# A Minibinder for an Hpt Domain: Matching Side Chains to a Mixed Helical Surface

The target is an Hpt domain-containing protein from Treponema. Hpt domains relay phosphoryl groups in bacterial signalling. The site considered here poses a mixed chemical problem. Greasy target residues (F30, L35, I39, F43, V74, L78) lie among basic ones (R29, K38, K42) and acidic ones (E28, D45, D46, D47), so a binder must bury carbon against the first group without stranding charge beside the others. Every structure and every verdict below was computed; nothing was measured.

Target sequence: MNDLNNQNVPKIQKAYEKCGCNYADALERFGSETLVEKIALKFLDDDSFSVLEEKMKGDDIYEKFRAAHGFKGVCANLGFSSLFELASELTEKFRAGQTEGTSEIFKELKNRKESLTGALREAAD

The starting design is a 63-residue minibinder that meets the target with three helices and the loops between them. Its helix 1 supplies R11, Y14, L15 and F18; L19 sits in the following loop; helix 3 supplies L28, L31, I32 and E35.

Starting binder sequence: MSPEIRRAVRRALYLYKFLRSVREDPELVRLINEELAEFLAARGRTLEEVFAEMPEEAREILQ

Predicted complex (target, then binder):
């Protein structure tokens, strides 16, 4: 059912699965494939990742926590599981007042976010 | 309120918050409302009823 080579699979579902994200969860919570597509594409307009990226440049752990938690929430709501995983790790480290290793987690999160947004743009075309 | 209904309403509330943060889209909000209303109607409930049952929780989510 989740065969990415099947031409009958919605383009937005292919984007989710290619990037390790949970399309079935998104479909269940939104109620229709049309809603999943429209809502997932709104992620391209979301600035919560840019906020997190900007806070990562500074030294305010509480602001980093808030930003990571905000982005984690967006990922959870949209079924972006592979991003949620890393955003959750950042959130918990910052909640505990820790920054060791967070630059590497953020670097991987950014890579995954860029891959996902690329896949979403392709699905929209 | 059943746990199933509470989950559906909470998910809709988080989606409304998300859409407000990226630029409000009245058509998409309307579609979310229609899907939730259909889900609730199948279970004998209305949007007005369920939102009235969770005003504090809705307030916390939408803040």

1. The first variant combined F18Y, L28F and E35I. In the starting design, binder F18 packed on target K42, D46, V74 and L78, L28 lay on K38, I39 and K42, and E35 rested on L35. The combination was predicted to be deleterious, so the starting design remained the incumbent. No reliable placement was obtained for the new side chains, so the contacts could not explain the result or divide the blame among the three edits.

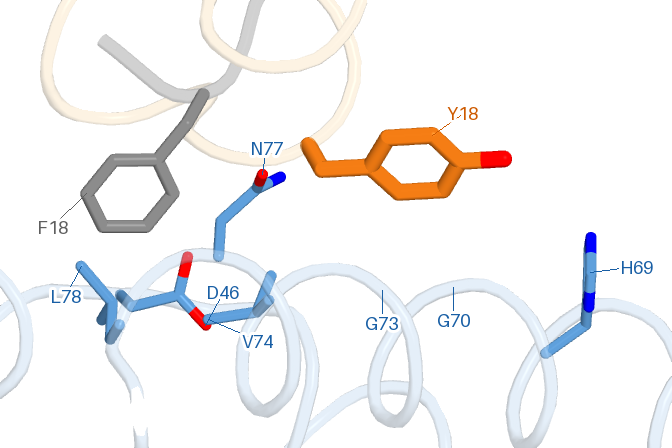
F18Y on the binder, with the old side chain in gray, the new one in orange and target residues, including D46, V74 and L78, in blue. In every panel, a dashed line is a polar contact in that particular model; a bond that most other predictions lack is treated as absent in the text.

2. The next variant carried L15F, L28T and E35S. Binder L15 had packed on target F30 and I39 from helix 1, while L28 and E35 made the helix 3 contacts already described. The predicted effect was negative, and the incumbent stood. The model again left the new side chains without a trustworthy position. One possible factor was L28T, which put a smaller, more polar group where leucine had covered I39, but the edits were not separated.

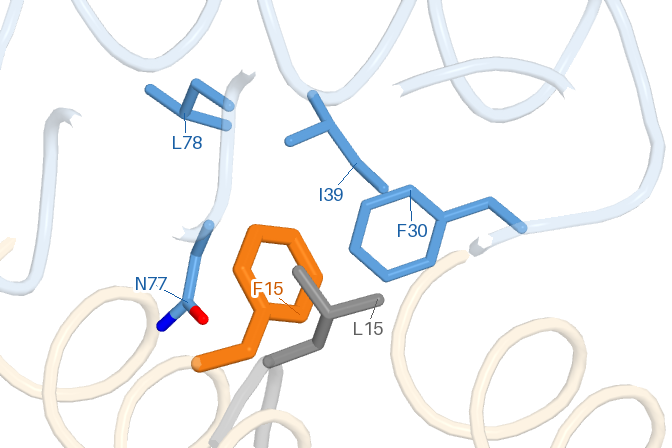
L15F on the binder, shown with target residues F30, I39, N77 and L78.

3. Here F18I was paired with E35Q. F18 still packed on target K42, D46, V74 and L78, and E35 on L35. Predicted affinity was higher, and this variant became the incumbent. The binder shifted in the model: I18 now packed on F30, I39, N77 and L78, while the Q35 side chain hydrogen-bonded to the backbone of F30 and packed on G31. L19 also gained V74 and L78. Replacing a charged group with a neutral polar one may have suited position 35, though the two edits were not tested apart.

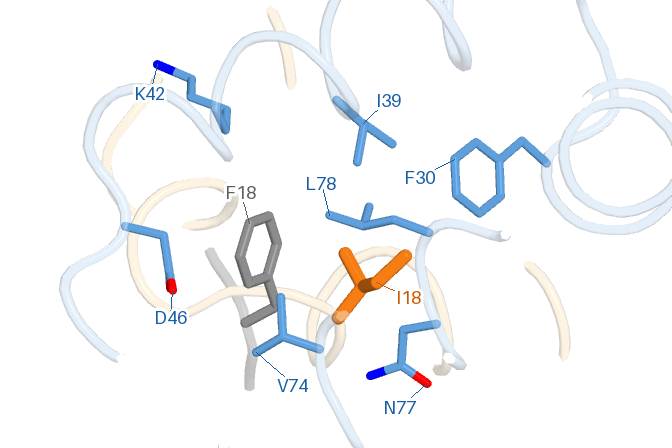
F18I on the binder, shown with target residues that include F30, I39, N77 and L78.

4. This variant made a single edit, L31E, in helix 3. Binder L31 had packed on target K38. The edit was strongly disfavored by the calculation, and the incumbent was kept. Because E31 had no dependable modelled position, its contacts were unknown. A plausible inference is that an opposite charge near K38 did not repay the loss of a greasy side chain.

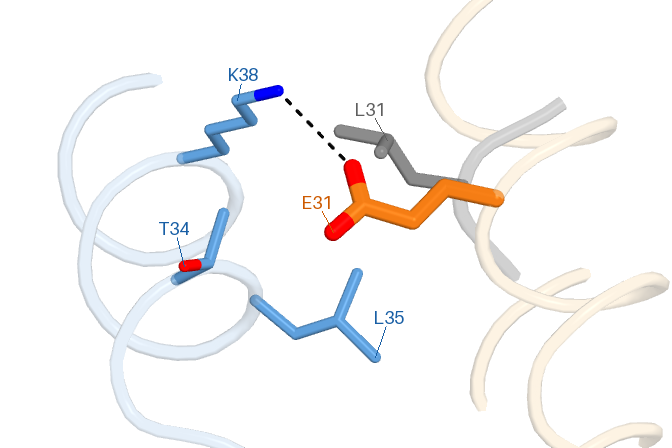
L31E on the binder, shown with target residues T34, L35 and K38.

5. Y14K and L19Q were made together. Binder Y14 had packed on target R29, F30 and N77 and hydrogen-bonded to the backbone of N77; L19, in the loop after helix 1, had packed on K42, V74 and L78. The pair was expected to reduce affinity, and the incumbent did not change. K14 held no lasting contact, and Q19 only grazed D46, V74 and L78. Q35 gained a hydrogen bond to S32, evidently too little to compensate. The loss of aromatic and greasy packing probably contributed.

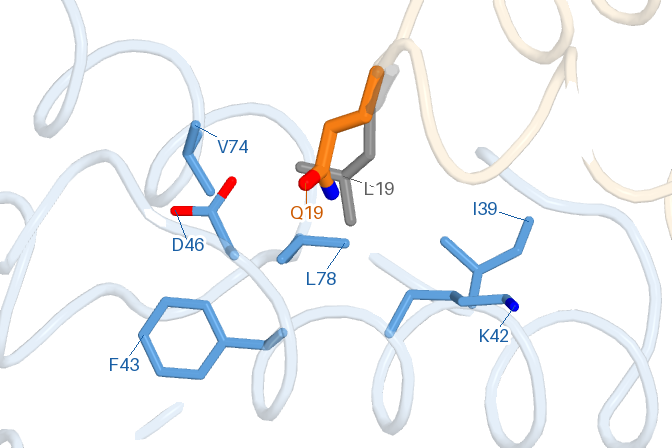
L19Q on the binder, shown with target residues that include K42, V74 and L78.

6. L15I was combined with L19Q. In the incumbent, binder L15 packed on target F30, and L19 on K42, V74 and L78. The calculation disfavored this variant, leaving the incumbent in place. I15 kept F30 and added I39, but Q19 made only weak contacts with K42, F43, D46, V74 and L78, and I18 lost I39 and L78. The weaker packing around polar Q19 is a likely cause, although L15I was not tested alone.

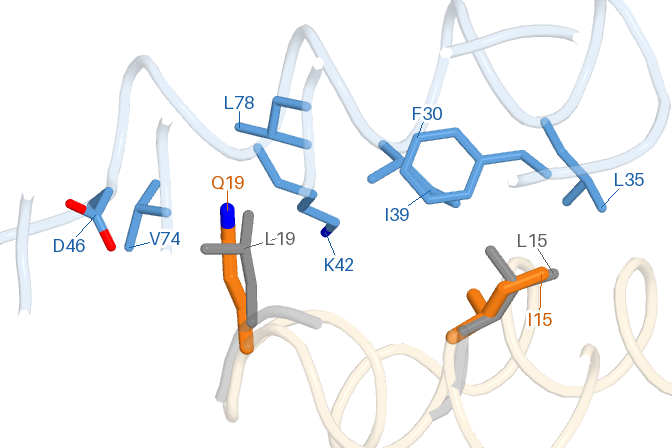
L19Q and L15I on the binder, shown with target residues that include F30, I39, V74 and L78.

7. Three edits came together: Y14V, I18Y and Q35Y. Binder Y14 touched target R29, F30 and N77, I18 packed on F30, I39, N77 and L78, and Q35 held the backbone of F30 and packed on G31. The variant was predicted to be strongly deleterious, and the incumbent survived. With no credible placement for any of the new side chains, the cause remained open.

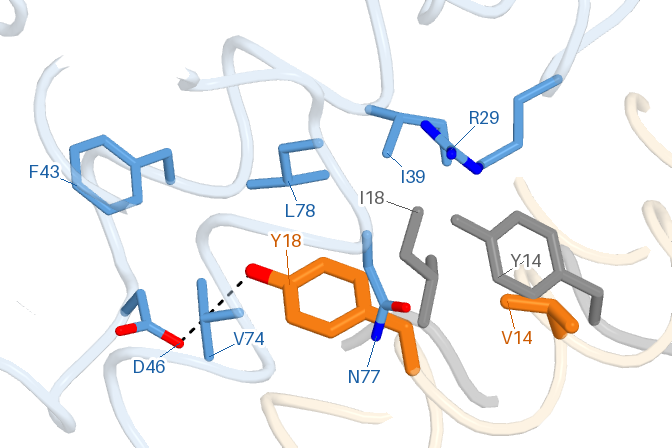
I18Y and Y14V on the binder, shown with target residues that include R29, I39, N77 and L78.

8. A single edit, L19F, enlarged the loop residue. Binder L19 had packed on target K42, V74 and L78. The edit was predicted to be beneficial and gave a new incumbent. F19 covered I39, K42, F43, D46, V74 and L78, and L15 regained I39, although I18 lost N77 and L78. The larger aromatic ring probably filled this greasy patch more fully than leucine had.

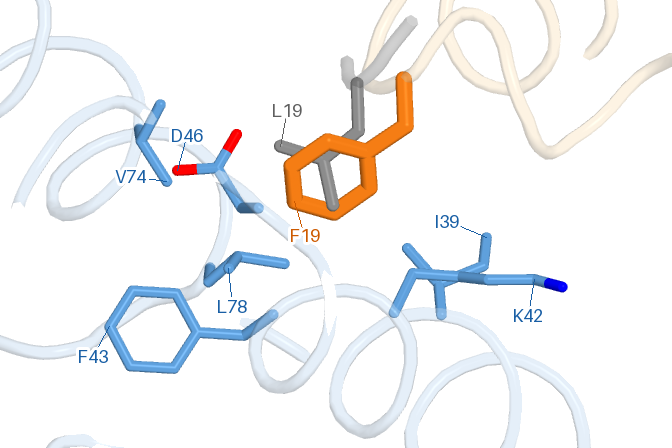
L19F on the binder, shown with target residues that include I39, K42, F43, V74 and L78.

9. Y14A accompanied L31E. Binder Y14 packed on target R29, F30 and N77 and hydrogen-bonded to N77; L31 packed on K38. Predicted affinity was much lower, so the incumbent was retained. A14 scarcely met N77, whereas E31 formed a salt bridge with K38. R20 also gained one with D47, but I18 lost F30 and I39, and Q35 lost its hydrogen bond to the F30 backbone. The new ion pairs apparently did not offset the lost packing.

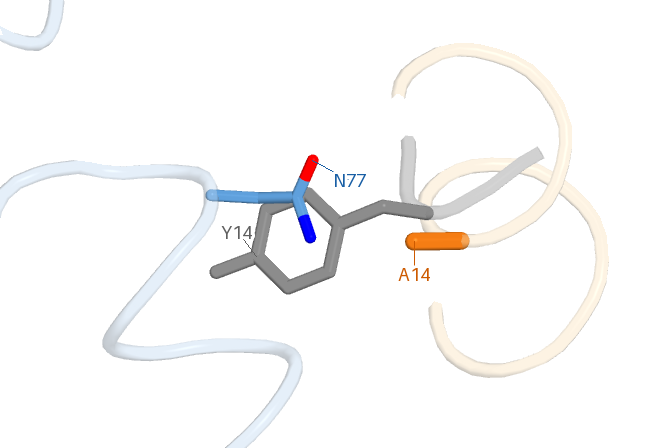
Y14A on the binder, with the old binder laid onto the new pose, shown with target residue N77.

10. L31E was then made alone in the F19-containing incumbent, where binder L31 still packed on target K38. The predicted effect was strongly negative, and the incumbent stayed. E31 remained against K38, this time without a modelled salt bridge. With no other edit present, the penalty belonged to this substitution, which likely placed a charge where a greasy side chain fitted better.

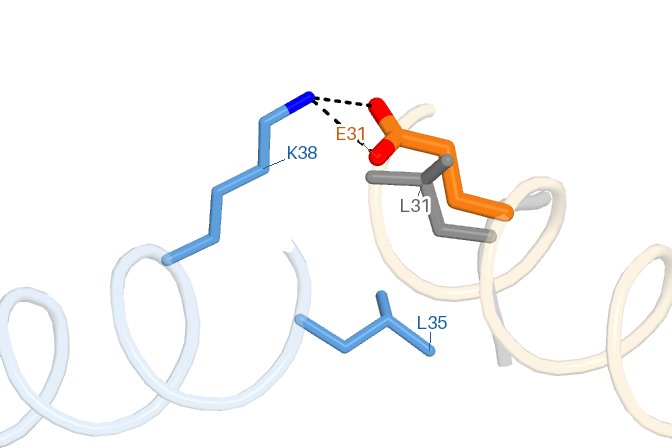
L31E on the binder, with the old binder laid onto the new pose, shown with target residues L35 and K38.

11. E27Y and L31K both altered helix 3. Binder E27 had formed a salt bridge with target K38, the same lysine on which L31 packed. This pair was expected to reduce affinity greatly, and the incumbent was unchanged. The new side chains could not be placed with confidence. Still, the variant removed a negative charge and added a positive one near a lysine, so repulsion is a reasonable suspicion.

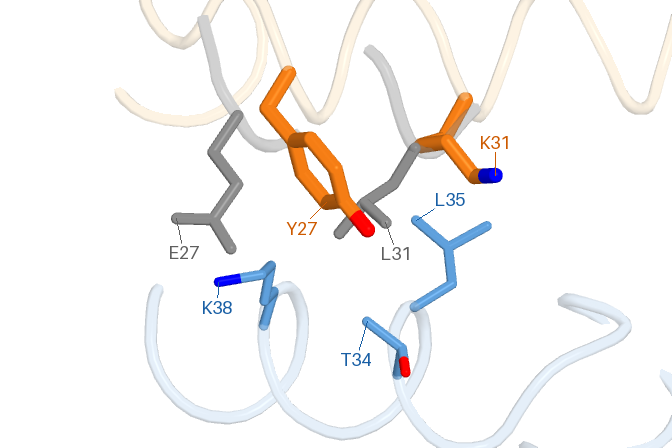
E27Y and L31K on the binder, shown with target residues T34, L35 and K38.

12. S21P was made alone in helix 2, where binder S21 had only brushed target K42. The edit was predicted to be deleterious, and the incumbent held. Locally, P21 packed on K42, D45 and D46, and R11 and R20 gained hydrogen bonds to the backbones of R29 and D45. Elsewhere, Y14 lost F30 and its hydrogen bond to N77, and I18 lost F30. Those distant losses may have outweighed the local gains.

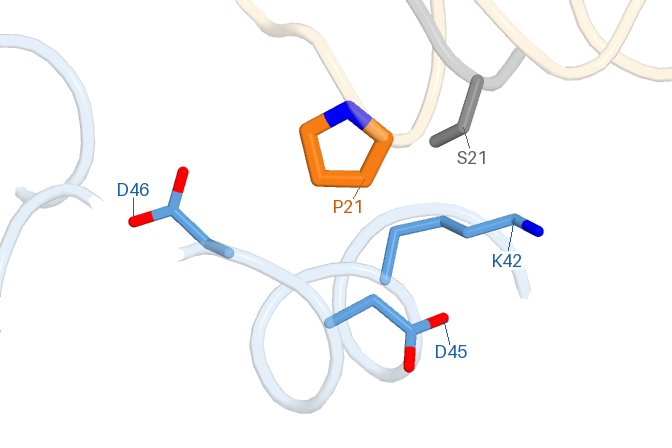
S21P on the binder, shown with target residues K42, D45 and D46.

13. Y14Q was joined to F19L, which restored the earlier leucine. Binder Y14 had touched target R29, F30 and N77, and F19 had covered I39, K42, F43, D46, V74 and L78. The calculation disfavored the pair, and the incumbent remained. Q14 made no stable contact, while L19 reached only K42, V74 and L78. The smaller loop side chain fits the loss, but the share due to Y14Q was unresolved.

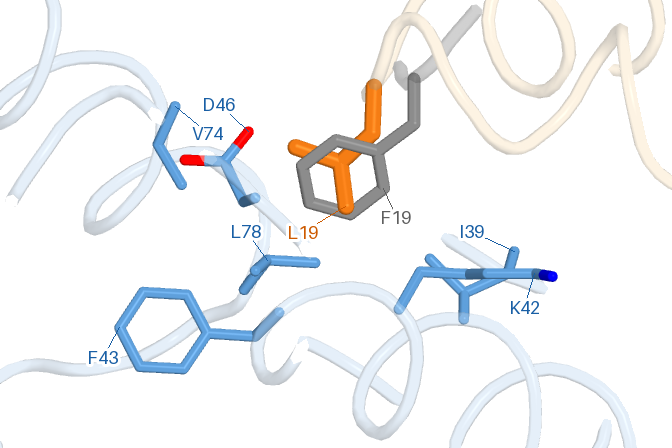
F19L on the binder, shown with target residues that include I39, K42, F43, V74 and L78.

14. Three threonines entered at once: S21T, E27T and I32T. Binder S21 lightly touched target K42, E27 formed a salt bridge with K38, and I32 lightly touched L35. The variant was predicted to be highly deleterious, and the incumbent was kept. No firm position emerged for the threonines. Loss of the charge at position 27 may have mattered, but the edits were not isolated.

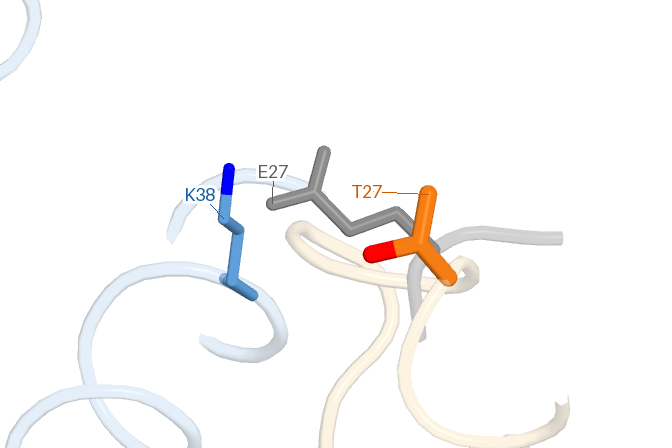
E27T on the binder, with the variant laid onto the earlier design's pose, shown with target residue K38.

15. R11T, F19Y and L31W formed the next variant. Binder R11 made slight contact with target R29, F30 and G31, F19 covered the patch from I39 to L78, and L31 packed on K38. A large drop in affinity was predicted, and the incumbent stood. The new side chains had no trustworthy placement, so nothing in the contacts identified which edit did the harm.

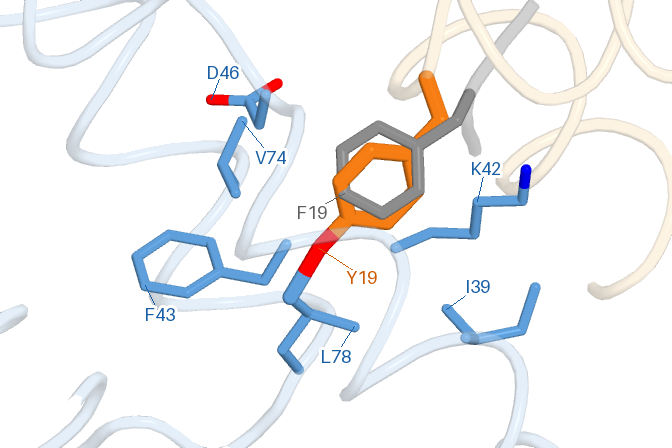
F19Y on the binder, shown with target residues that include I39, K42, F43, V74 and L78.

16. A12K, I18F and S21P were combined. Binder A12 had no lasting target contact, I18 packed on target F30 and I39, and S21 barely met K42. The combination was favored by the calculation and became the incumbent. The binder shifted: the K12 side chain hydrogen-bonded to the backbone of R29 and packed on F30, F18 moved onto H69, G70 and G73, and P21 packed on K42, D45 and D46. Y14 lost its contacts with F30 and N77. The new contacts together plausibly repaid that loss, but no single edit could be credited.

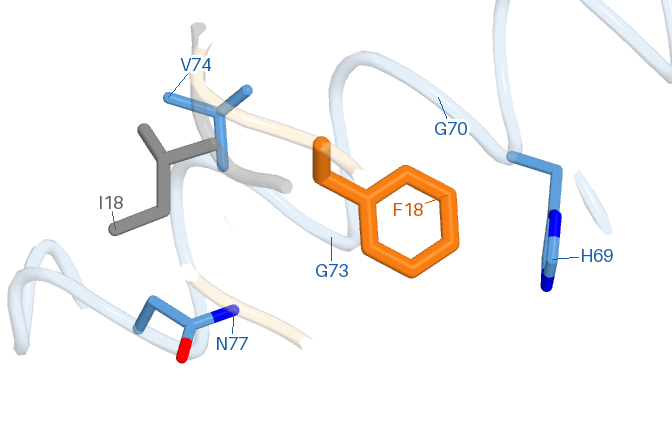
I18F on the binder, with the old binder laid onto the new pose, shown with target residues that include H69, G70 and G73.

That last incumbent was the best design overall, with a predicted affinity far higher than the starting design's. It differed from the start by A12K, L19F, S21P and E35Q; position 18 had returned to phenylalanine, now in a different setting.

Final binder sequence: MSPEIRRAVRRKLYLYKFFRPVREDPELVRLINEQLAEFLAARGRTLEEVFAEMPEEAREILQ

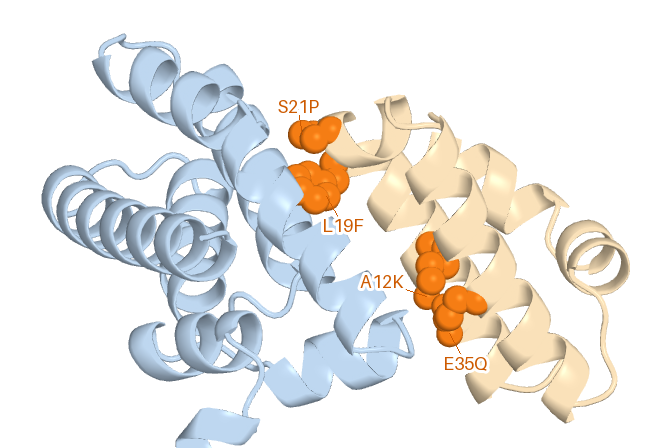
The whole final complex, with the target in pale blue, the binder in pale orange and the side chains that differ from the start as orange spheres.

What did the predictions favor at this site? The clearest lesson concerned binder position 19, which wanted a large aromatic side chain: phenylalanine spanned target I39, F43, V74 and L78, and L19F was beneficial alone. Glutamine and tyrosine there appeared only in losing combinations. Position 31 wanted to stay greasy beside K38, since glutamate failed alone in two backgrounds, even though an ion pair looked possible; lysine and tryptophan also lost, but in company.

Other lessons carried more doubt. Leucines at 15 and 28 and isoleucine at 32 supplied greasy packing in the final model, and their replacements lost only alongside other edits. Glutamine at 35 suited the F30 and G31 region, though it arrived with another change. Position 18 accepted isoleucine or phenylalanine according to the pose, while proline at 21 was unfavorable alone yet part of the best combination.

Charge worked best at the rim: in the final model, binder R11 paired with target E28, R20 with D47, and D25 with K42, while K12 reached the R29 backbone. The predictions therefore favored a greasy, partly aromatic core with matched charges around it. They advised against putting charge at position 31 or trading the aromatic at 19 for something smaller, and against judging an edit by its local contacts alone.